Side-chain swaps in a minibinder against a Desulfonatronospira DNA polymerase beta domain protein

The target is a DNA polymerase beta domain protein region from Desulfonatronospira.

Target sequence: MKPAPADIADRVEPVLSQHRQVIAAYLFGSAASGRLRPGSDIDIAVLLDERAGKFDRKEELERLHPPLCRALRHDVHLVFLNQASCLLLGQVIDKGVLLYVSDQEQLSLFRMRSLTLYTEFAPYMRMFRESMKKKVSKA

Starting minibinder: LDYLRRHAERIRNPEDGRAFLREAERYYPRKVRSAPSSEAEAYYEDFRRVVAPVFAWMYEGIDLQEAIRLA

In silico complex, binder last:
Amino acid sequence: MKPAPADIADRVEPVLSQHRQVIAAYLFGSAASGRLRPGSDIDIAVLLDERAGKFDRKEELERLHPPLCRALRHDVHLVFLNQASCLLLGQVIDKGVLLYVSDQEQLSLFRMRSLTLYTEFAPYMRMFRESMKKKVSKA
Amino acid sequence: LDYLRRHAERIRNPEDGRAFLREAERYYPRKVRSAPSSEAEAYYEDFRRVVAPVFAWMYEGIDLQEAIRLA
Repeated sequence: MKPAPADIADRVEPVLSQHRQVIAAYLFGSAASGRLRPGSDIDIAVLLDERAGKFDRKEELERLHPPLCRALRHDVHLVFLNQASCLLLGQVIDKGVLLYVSDQEQLSLFRMRSLTLYTEFAPYMRMFRESMKKKVSKA
Repeated sequence: LDYLRRHAERIRNPEDGRAFLREAERYYPRKVRSAPSSEAEAYYEDFRRVVAPVFAWMYEGIDLQEAIRLA
């Protein structure tokens, strides 16, 4: 079954809105691009509020993952943006679909910090891309 | 929106580009914190449009004026 992003957003909203720590959630990966294959997980990235302190990743997974799977009637791959690599952040923010937001100010500030971090990493990414071009073009 | 156009004539070299980006990184978060939350997304989009052309110029070699036009 291939749920549309709007359907996913409607189903996750009741789950996410019950958790005050959730600032926002994004759909990413194949589901966000409309290329979800049978048997593949729905990729969801969640941004948690850390202003009151660090969160326990295992504890938050236990609180969020089962209800999300039930709401979507589908396996979910759940990641936290707070702990995402620069590459994952770029994928989610650039290519992802916003599913839910409870605090637009905090989301916008996070997105600015993520873009700033990505630009600081850019020189290394250019060198990496050039190396990858050589590997791809080798025949 | 007009922020980049007003300052584009002052960007001559990578050091000017980095200074411009540092200014944008101070300015836009301040605006988001001081504005109604309904405006936060608009400030992020403006920040992105300001940063992306300078990024493309500095790291991808795209002419700055052309990158501004494409943004």

All structures and changes in binding described here are predictions, not measurements.

The first variant, Trp57Phe in helix 3 of the binder, ranks better than the starting design. Neither ring makes lasting contact with the target, so the interface doesn't explain the gain. The smaller phenylalanine may simply sit more comfortably in the binder's own fold. The swap is kept, and this becomes the running best.

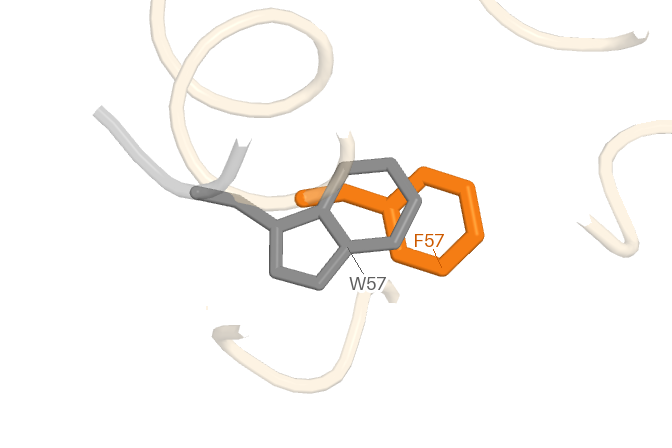
Trp57Phe, with the old side chain gray and the new one orange; target residues are blue in close-ups, but none is near enough to appear here. Dashes in these pictures mark polar contacts in a single prediction; the text goes by what most predictions agree on, which may be fewer bonds.

Val32Ala with Met58Arg is predicted to bind far more weakly than the running best. Val32, in helix 2, nestles against the target's Glu105, Leu109 and Met112, while Met58, in helix 3, has no regular partner there. The variant can't be placed reliably on the target. Alanine probably leaves a gap where valine's branches cover a greasy patch, though the new charge at 58 could also contribute. Both swaps are dropped.

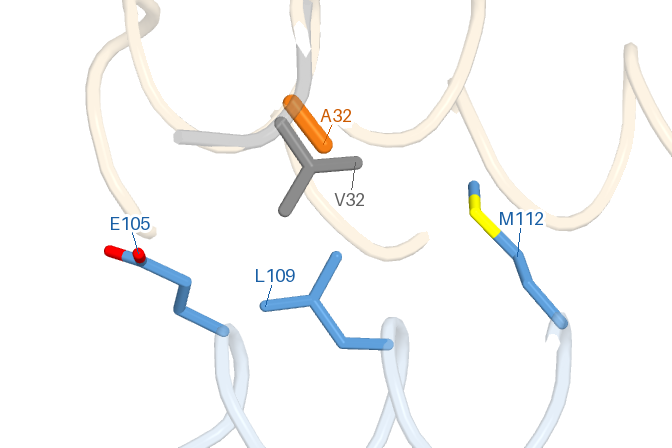
Val32Ala, overlaid on the earlier pose beside target Glu105, Leu109 and Met112.

Tyr44Gln and Tyr59Ser, both in helix 3, together decrease predicted affinity sharply. Tyr44 lies against target Arg111 and Met112, and Tyr59 against target Pro123. No convincing binding geometry emerges after the swaps. Smaller polar side chains presumably can't replace the broad packing faces of the rings, but which loss matters more is unresolved. The tyrosines stay.

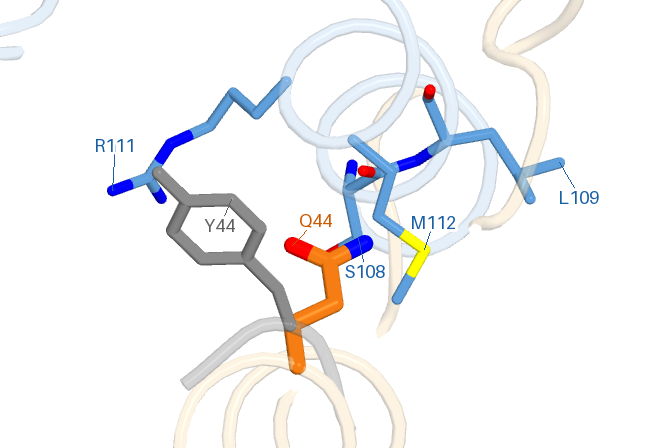
Tyr44Gln on the earlier pose, with target Ser108, Leu109, Arg111 and Met112.

Combining Glu25His in helix 2 with Ala40Val in helix 3 ranks far worse. Glu25 rests on target Thr116, near the like charge of target Glu120. Ala40 touches target Gln104 and has a backbone hydrogen bond with target Ser108. The variant's placement is uncertain. Removing a repulsion ought to help, so either histidine fits poorly or the branched valine crowds a close approach between the chains. Neither is kept.

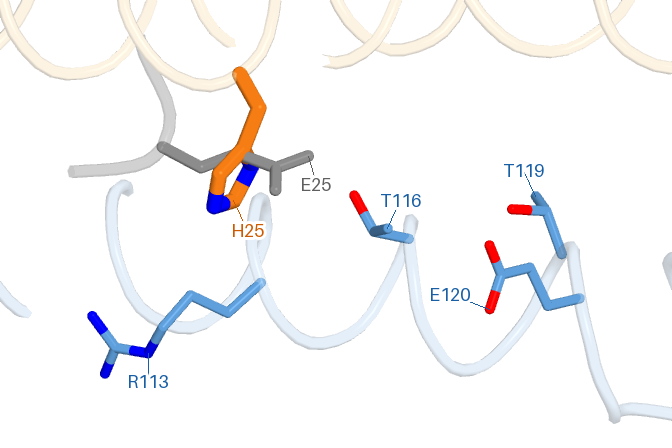
Glu25His among target Arg113, Thr116, Thr119 and Glu120.

With Glu25Phe and Pro29Gln, both in helix 2, predicted binding is stronger. Position 25 trades target Thr116 for packing against Met112 and Arg113, and no longer puts a negative charge near target Glu120. Position 29 moves its contact from target Met112 to Leu109. Glutamine also restores the backbone NH that proline lacks, which may steady the helix. The two contributions can't be separated, and both swaps enter the running best.

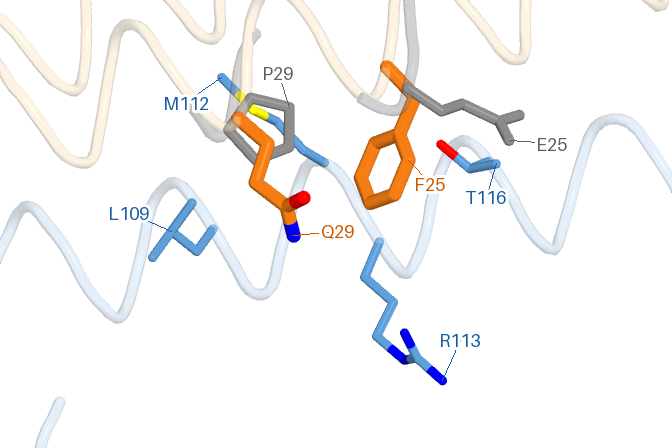
Glu25Phe and Pro29Gln with target Leu109, Met112, Arg113 and Thr116, the old binder overlaid on the new pose.

The helix 3 pair Glu45Lys and Phe55Val ranks worse. Glu45 only grazes target Arg111, and lysine, which shares that arginine's charge, keeps no consistent contact. Phe55 covers target Thr119 and Ala122, whereas valine meets Thr119 and Phe128. The shorter side chain may fill this site less well, or the charge reversal may be unfavorable. The running best is unchanged.

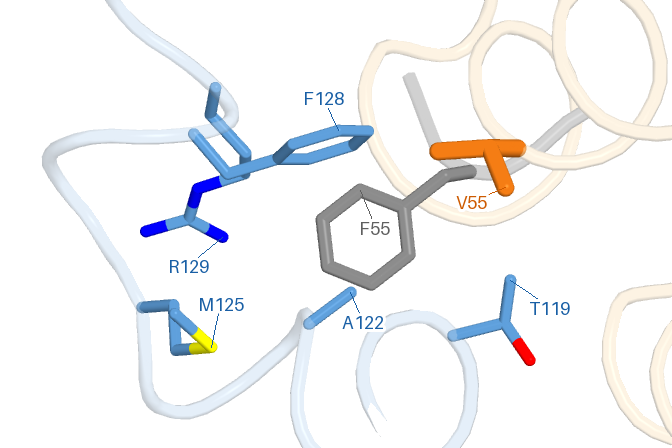
Phe55Val with nearby target residues, including Thr119, Ala122 and Phe128.

Glu41Leu plus Ala52Leu, again in helix 3, gives much weaker predicted binding. Glu41 lies against target Gln104, hydrogen bonds to it and forms a salt bridge with target Arg111. Ala52 has no stable target contact. No dependable pose is found for the variant. Leucine can make neither polar interaction, and extra bulk at 52 could disturb the binder's fold, so either swap might be responsible. Both are discarded.

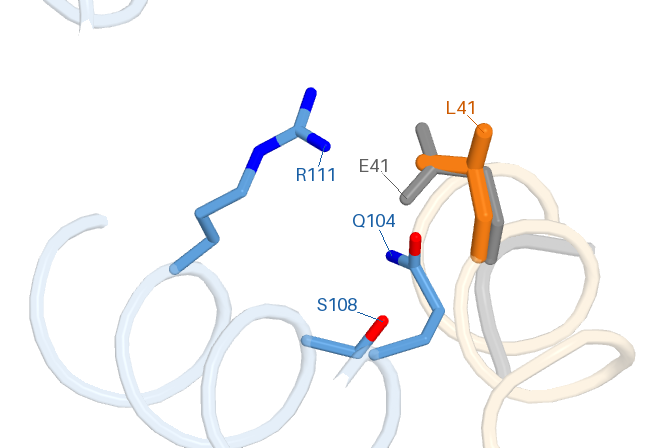
Glu41Leu on the earlier pose, next to target Gln104, Ser108 and Arg111.

The variant carrying Val32Met and Ala40Tyr ranks far worse. Met32 still touches target Leu109 and Met112 but exchanges Glu105 for Ser108. Tyr40 lies against target Gln104 and Glu105, and the backbone hydrogen bond with Ser108 is gone. Nearby, binder Arg33 leaves target Leu109 for a salt bridge with Glu105, and binder Glu41 loses its hydrogen bond to target Gln104. The larger side chains seem to disrupt a snug fit, and one new salt bridge apparently can't compensate. Val32 and Ala40 remain.

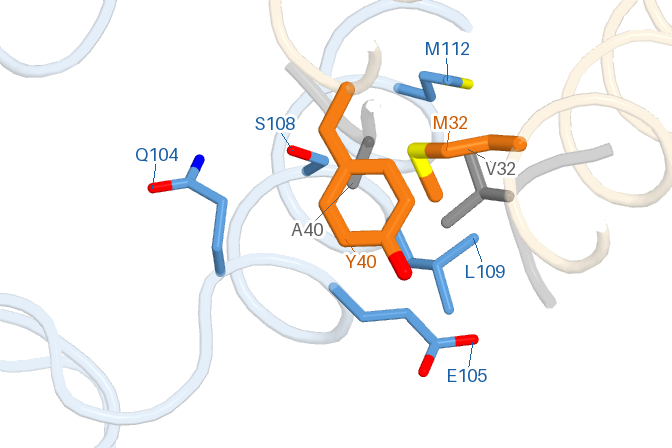
Val32Met and Ala40Tyr with target Gln104, Glu105, Ser108, Leu109 and Met112.

After Arg33Val and Arg48Lys, predicted affinity decreases greatly. Arg33 in helix 2 leans on target Leu109, and Arg48 in helix 3 on target Leu115, a reminder that arginine offers packing surface as well as charge. The variant has no well-defined position on the target. Valine may lack the reach, and lysine the flat guanidinium group, to reproduce that packing. Both arginines are retained.

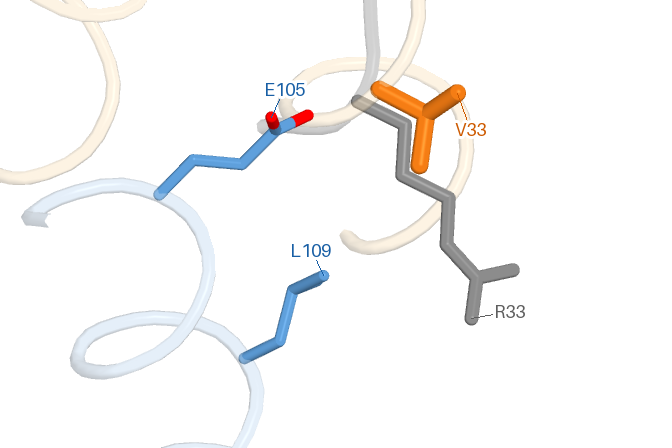
Arg33Val beside target Glu105 and Leu109.

Tyr28Met together with Glu66Gln is predicted to bind much more weakly. Tyr28, in helix 2, is one of several binder side chains surrounding target Met112, while Glu66 in helix 4 makes no persistent contact. The new contacts can't be read with confidence. Exchanging a rigid ring for a flexible chain is the more obvious suspect, although the pairing prevents a firm conclusion. The variant is set aside.

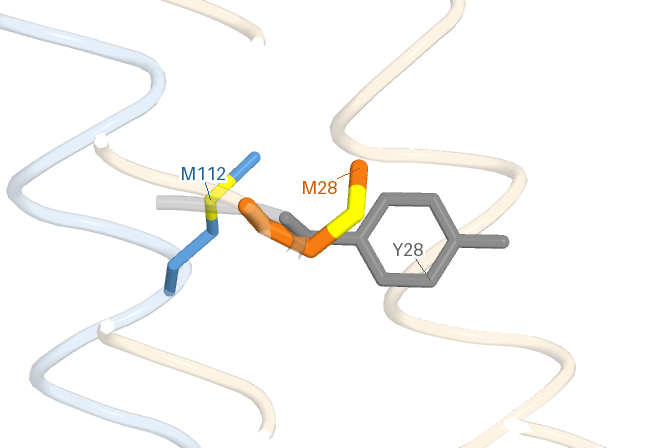
Tyr28Met and target Met112.

Glu41Tyr with Phe55Glu ranks far worse. The first swap removes the carboxylate that bonds to target Gln104 and Arg111. The second puts a carboxylate where a ring covers target Thr119 and Ala122. No trustworthy complex results. Losing a paired charge and partly burying an unpaired one are both plausible costs, and neither swap goes forward.

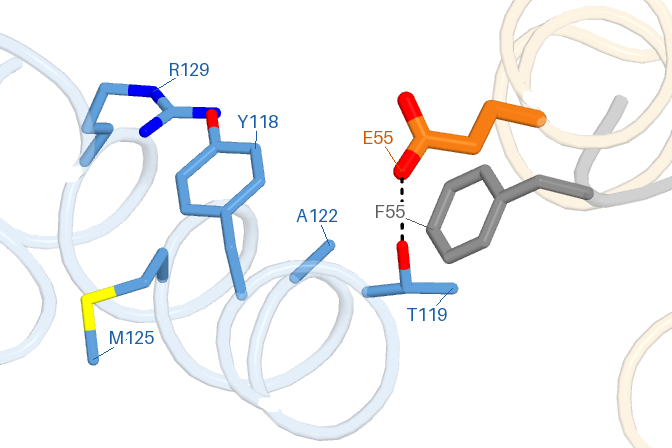
Phe55Glu near target Tyr118, Thr119, Ala122, Met125 and Arg129.

For Arg33Asn and Glu45Asn, predicted binding is far weaker. In the running best, Arg33 lies on target Leu109 and Glu45 just brushes target Arg111. With the asparagines, the binder's placement becomes doubtful. Asparagine is short, polar and a poor helix former, so lost packing and less stable helices may both play a part. The running best stands.

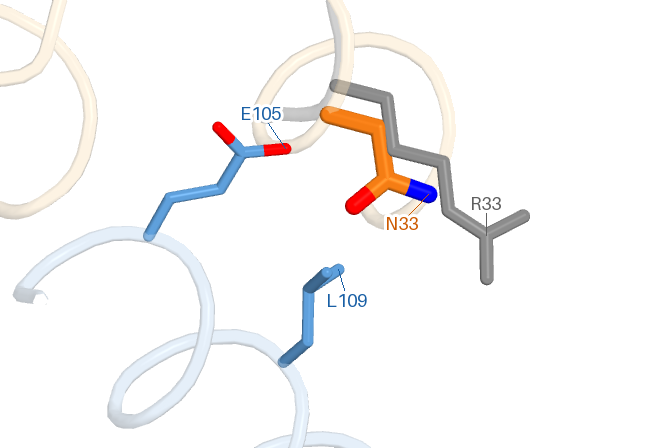
Arg33Asn on the earlier pose, with target Glu105 and Leu109.

Phe25Glu, which restores the starting residue, comes with Tyr43Thr in helix 3, and the pair is predicted to bind more tightly. Glu25 keeps phenylalanine's contacts with target Met112 and Arg113, adds a salt bridge to Arg113, and both touches and hydrogen bonds to target Thr116. Binder Gln29 gains contact with target Met112 and a hydrogen bond to the backbone of target Leu109, while binder Glu41 loses its polar bonds to target Gln104 and Arg111. Position 43 only skims target Met112 before and after.

Glutamate thus makes interactions here that it lacks in the starting design, perhaps because Gln29 and Thr43 let helix 2 settle differently. An indirect effect of Thr43 could also account for the gain. Both swaps join the running best.

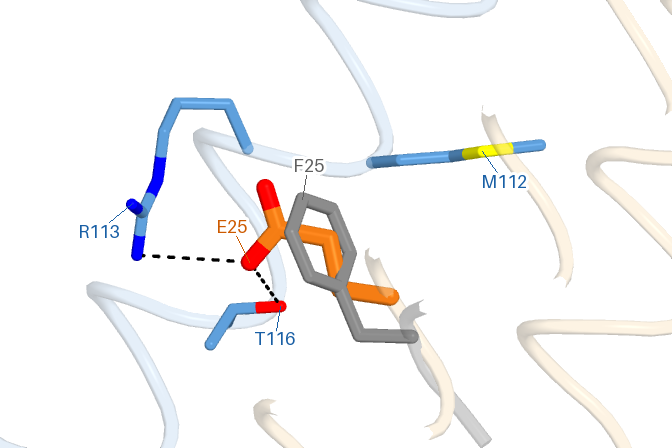
Phe25Glu with target Met112, Arg113 and Thr116.

Arg33Lys and Tyr44Pro bring a large decrease in predicted affinity. Arg33 contacts target Leu109, and Tyr44 spans target Arg111 and Met112. The variant finds no clear docking position. Lysine is a fairly conservative replacement, whereas proline removes the ring and probably distorts helix 3, making it the likelier cause. Neither swap is adopted.

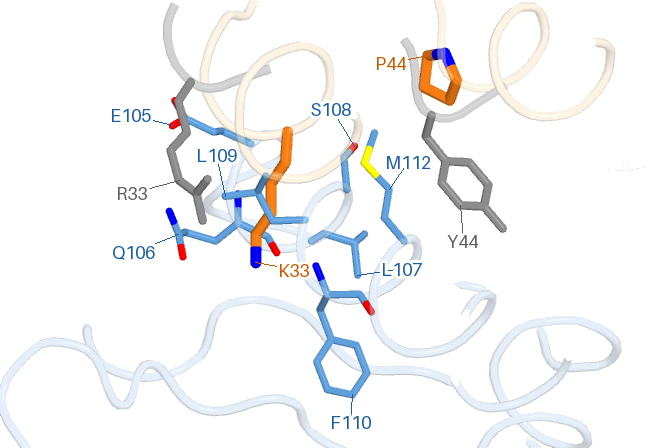
Tyr44Pro and Arg33Lys on the earlier pose, with target residues including Glu105, Ser108, Leu109 and Met112.

In helix 2, Arg22Phe with Tyr28Asp ranks far worse. Arg22 forms a salt bridge with target Glu120 in the running best, which phenylalanine can't do. Aspartate offers a short, charged group where Tyr28 lays a ring on the nonpolar side chain of target Met112. Both look like poor matches, though without a reliable pose this is only an inference. The pair is dropped.

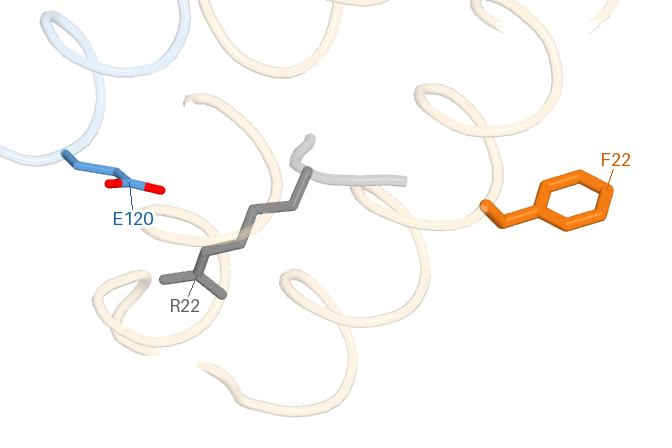
Arg22Phe on the earlier pose, beside target Glu120.

Phe55Arg alone leaves predicted affinity about the same. Phe55 now sits against target Tyr118 and Thr119, and arginine keeps only Thr119. Elsewhere, binder Tyr44 picks up target Leu115, and binder Val51 gains target Thr119 as binder Leu21 loses it. An aromatic ring appears dispensable here, possibly because arginine's long chain and the shifts around it supply comparable packing. The running best keeps Phe55.

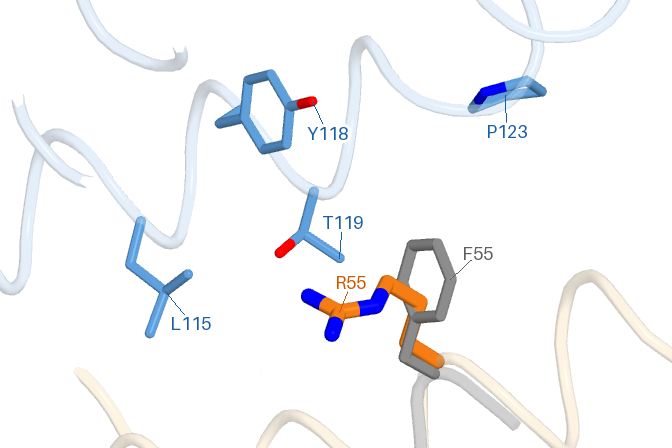
Phe55Arg among target Leu115, Tyr118, Thr119 and Pro123.

With Tyr28Arg and Phe55Val, the binder is predicted to bind far more weakly. The swaps remove one ring from target Met112 and another from target Tyr118 and Thr119, and the resulting arrangement is too uncertain to interpret. A charge beside the methionine and a short side chain at 55 may both cost packing, as the earlier variants at these positions suggest. Neither is carried forward.

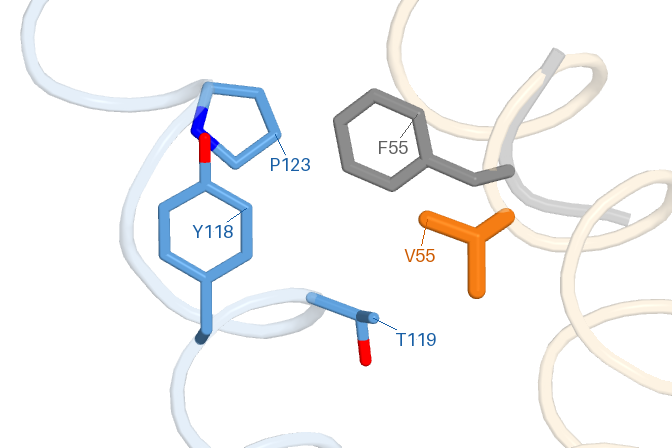
Phe55Val on the earlier pose, with target Tyr118, Thr119 and Pro123.

The best design overall is the one from the Phe25Glu and Tyr43Thr variant. It differs from the start by Pro29Gln, Tyr43Thr and Trp57Phe, ranks far better than the start, and has a confidently predicted interface.

Final sequence: LDYLRRHAERIRNPEDGRAFLREAERYYQRKVRSAPSSEAEATYEDFRRVVAPVFAFMYEGIDLQEAIRLA

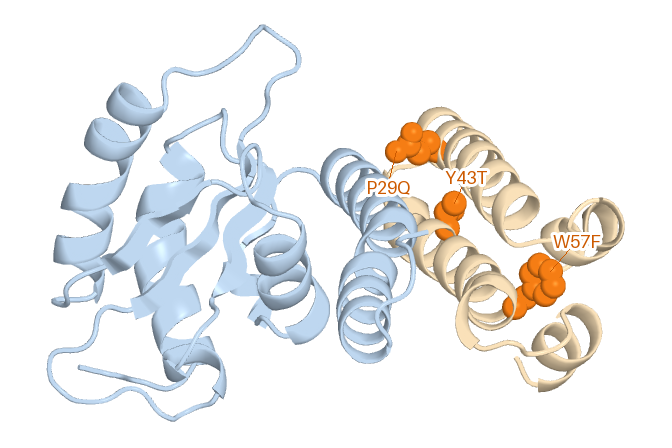
The whole final complex, with the target pale blue, the binder pale orange and the side chains that differ from the start as orange spheres.

The predictions favor a binder whose helices 2 and 3 cover the target's helical strip of Leu109, Met112 and Leu115. Binder Tyr28, Tyr44 and Phe47 put rings around target Met112, with Val32 bridging to Leu109. Binder Arg33 lends a long side chain to target Leu109, and binder Phe47, Arg48 and Val51 cover target Leu115. At one end, a small binder residue, Ala40, seems to suit the approach to target Gln104 and Ser108. At the other, binder Leu21, Phe55 and Tyr59 gather around target Thr119, with arginine serving about as well at 55.

Around this core, the favored polar side chains have specific partners: binder Arg22 with target Glu120, binder Glu25 with target Arg113 and Thr116, and binder Gln29 with the backbone of target Leu109. Away from the interface, phenylalanine is preferred to tryptophan at binder position 57.

Since most swaps come in pairs, the cautions for individual binder positions are tentative. The predictions argue against removing the rings at 28 and 44, shrinking or enlarging Val32, adding bulk at 40, replacing Glu41 with a large hydrophobic residue, shortening Arg33, using valine or glutamate at 55, and placing proline within either binding helix.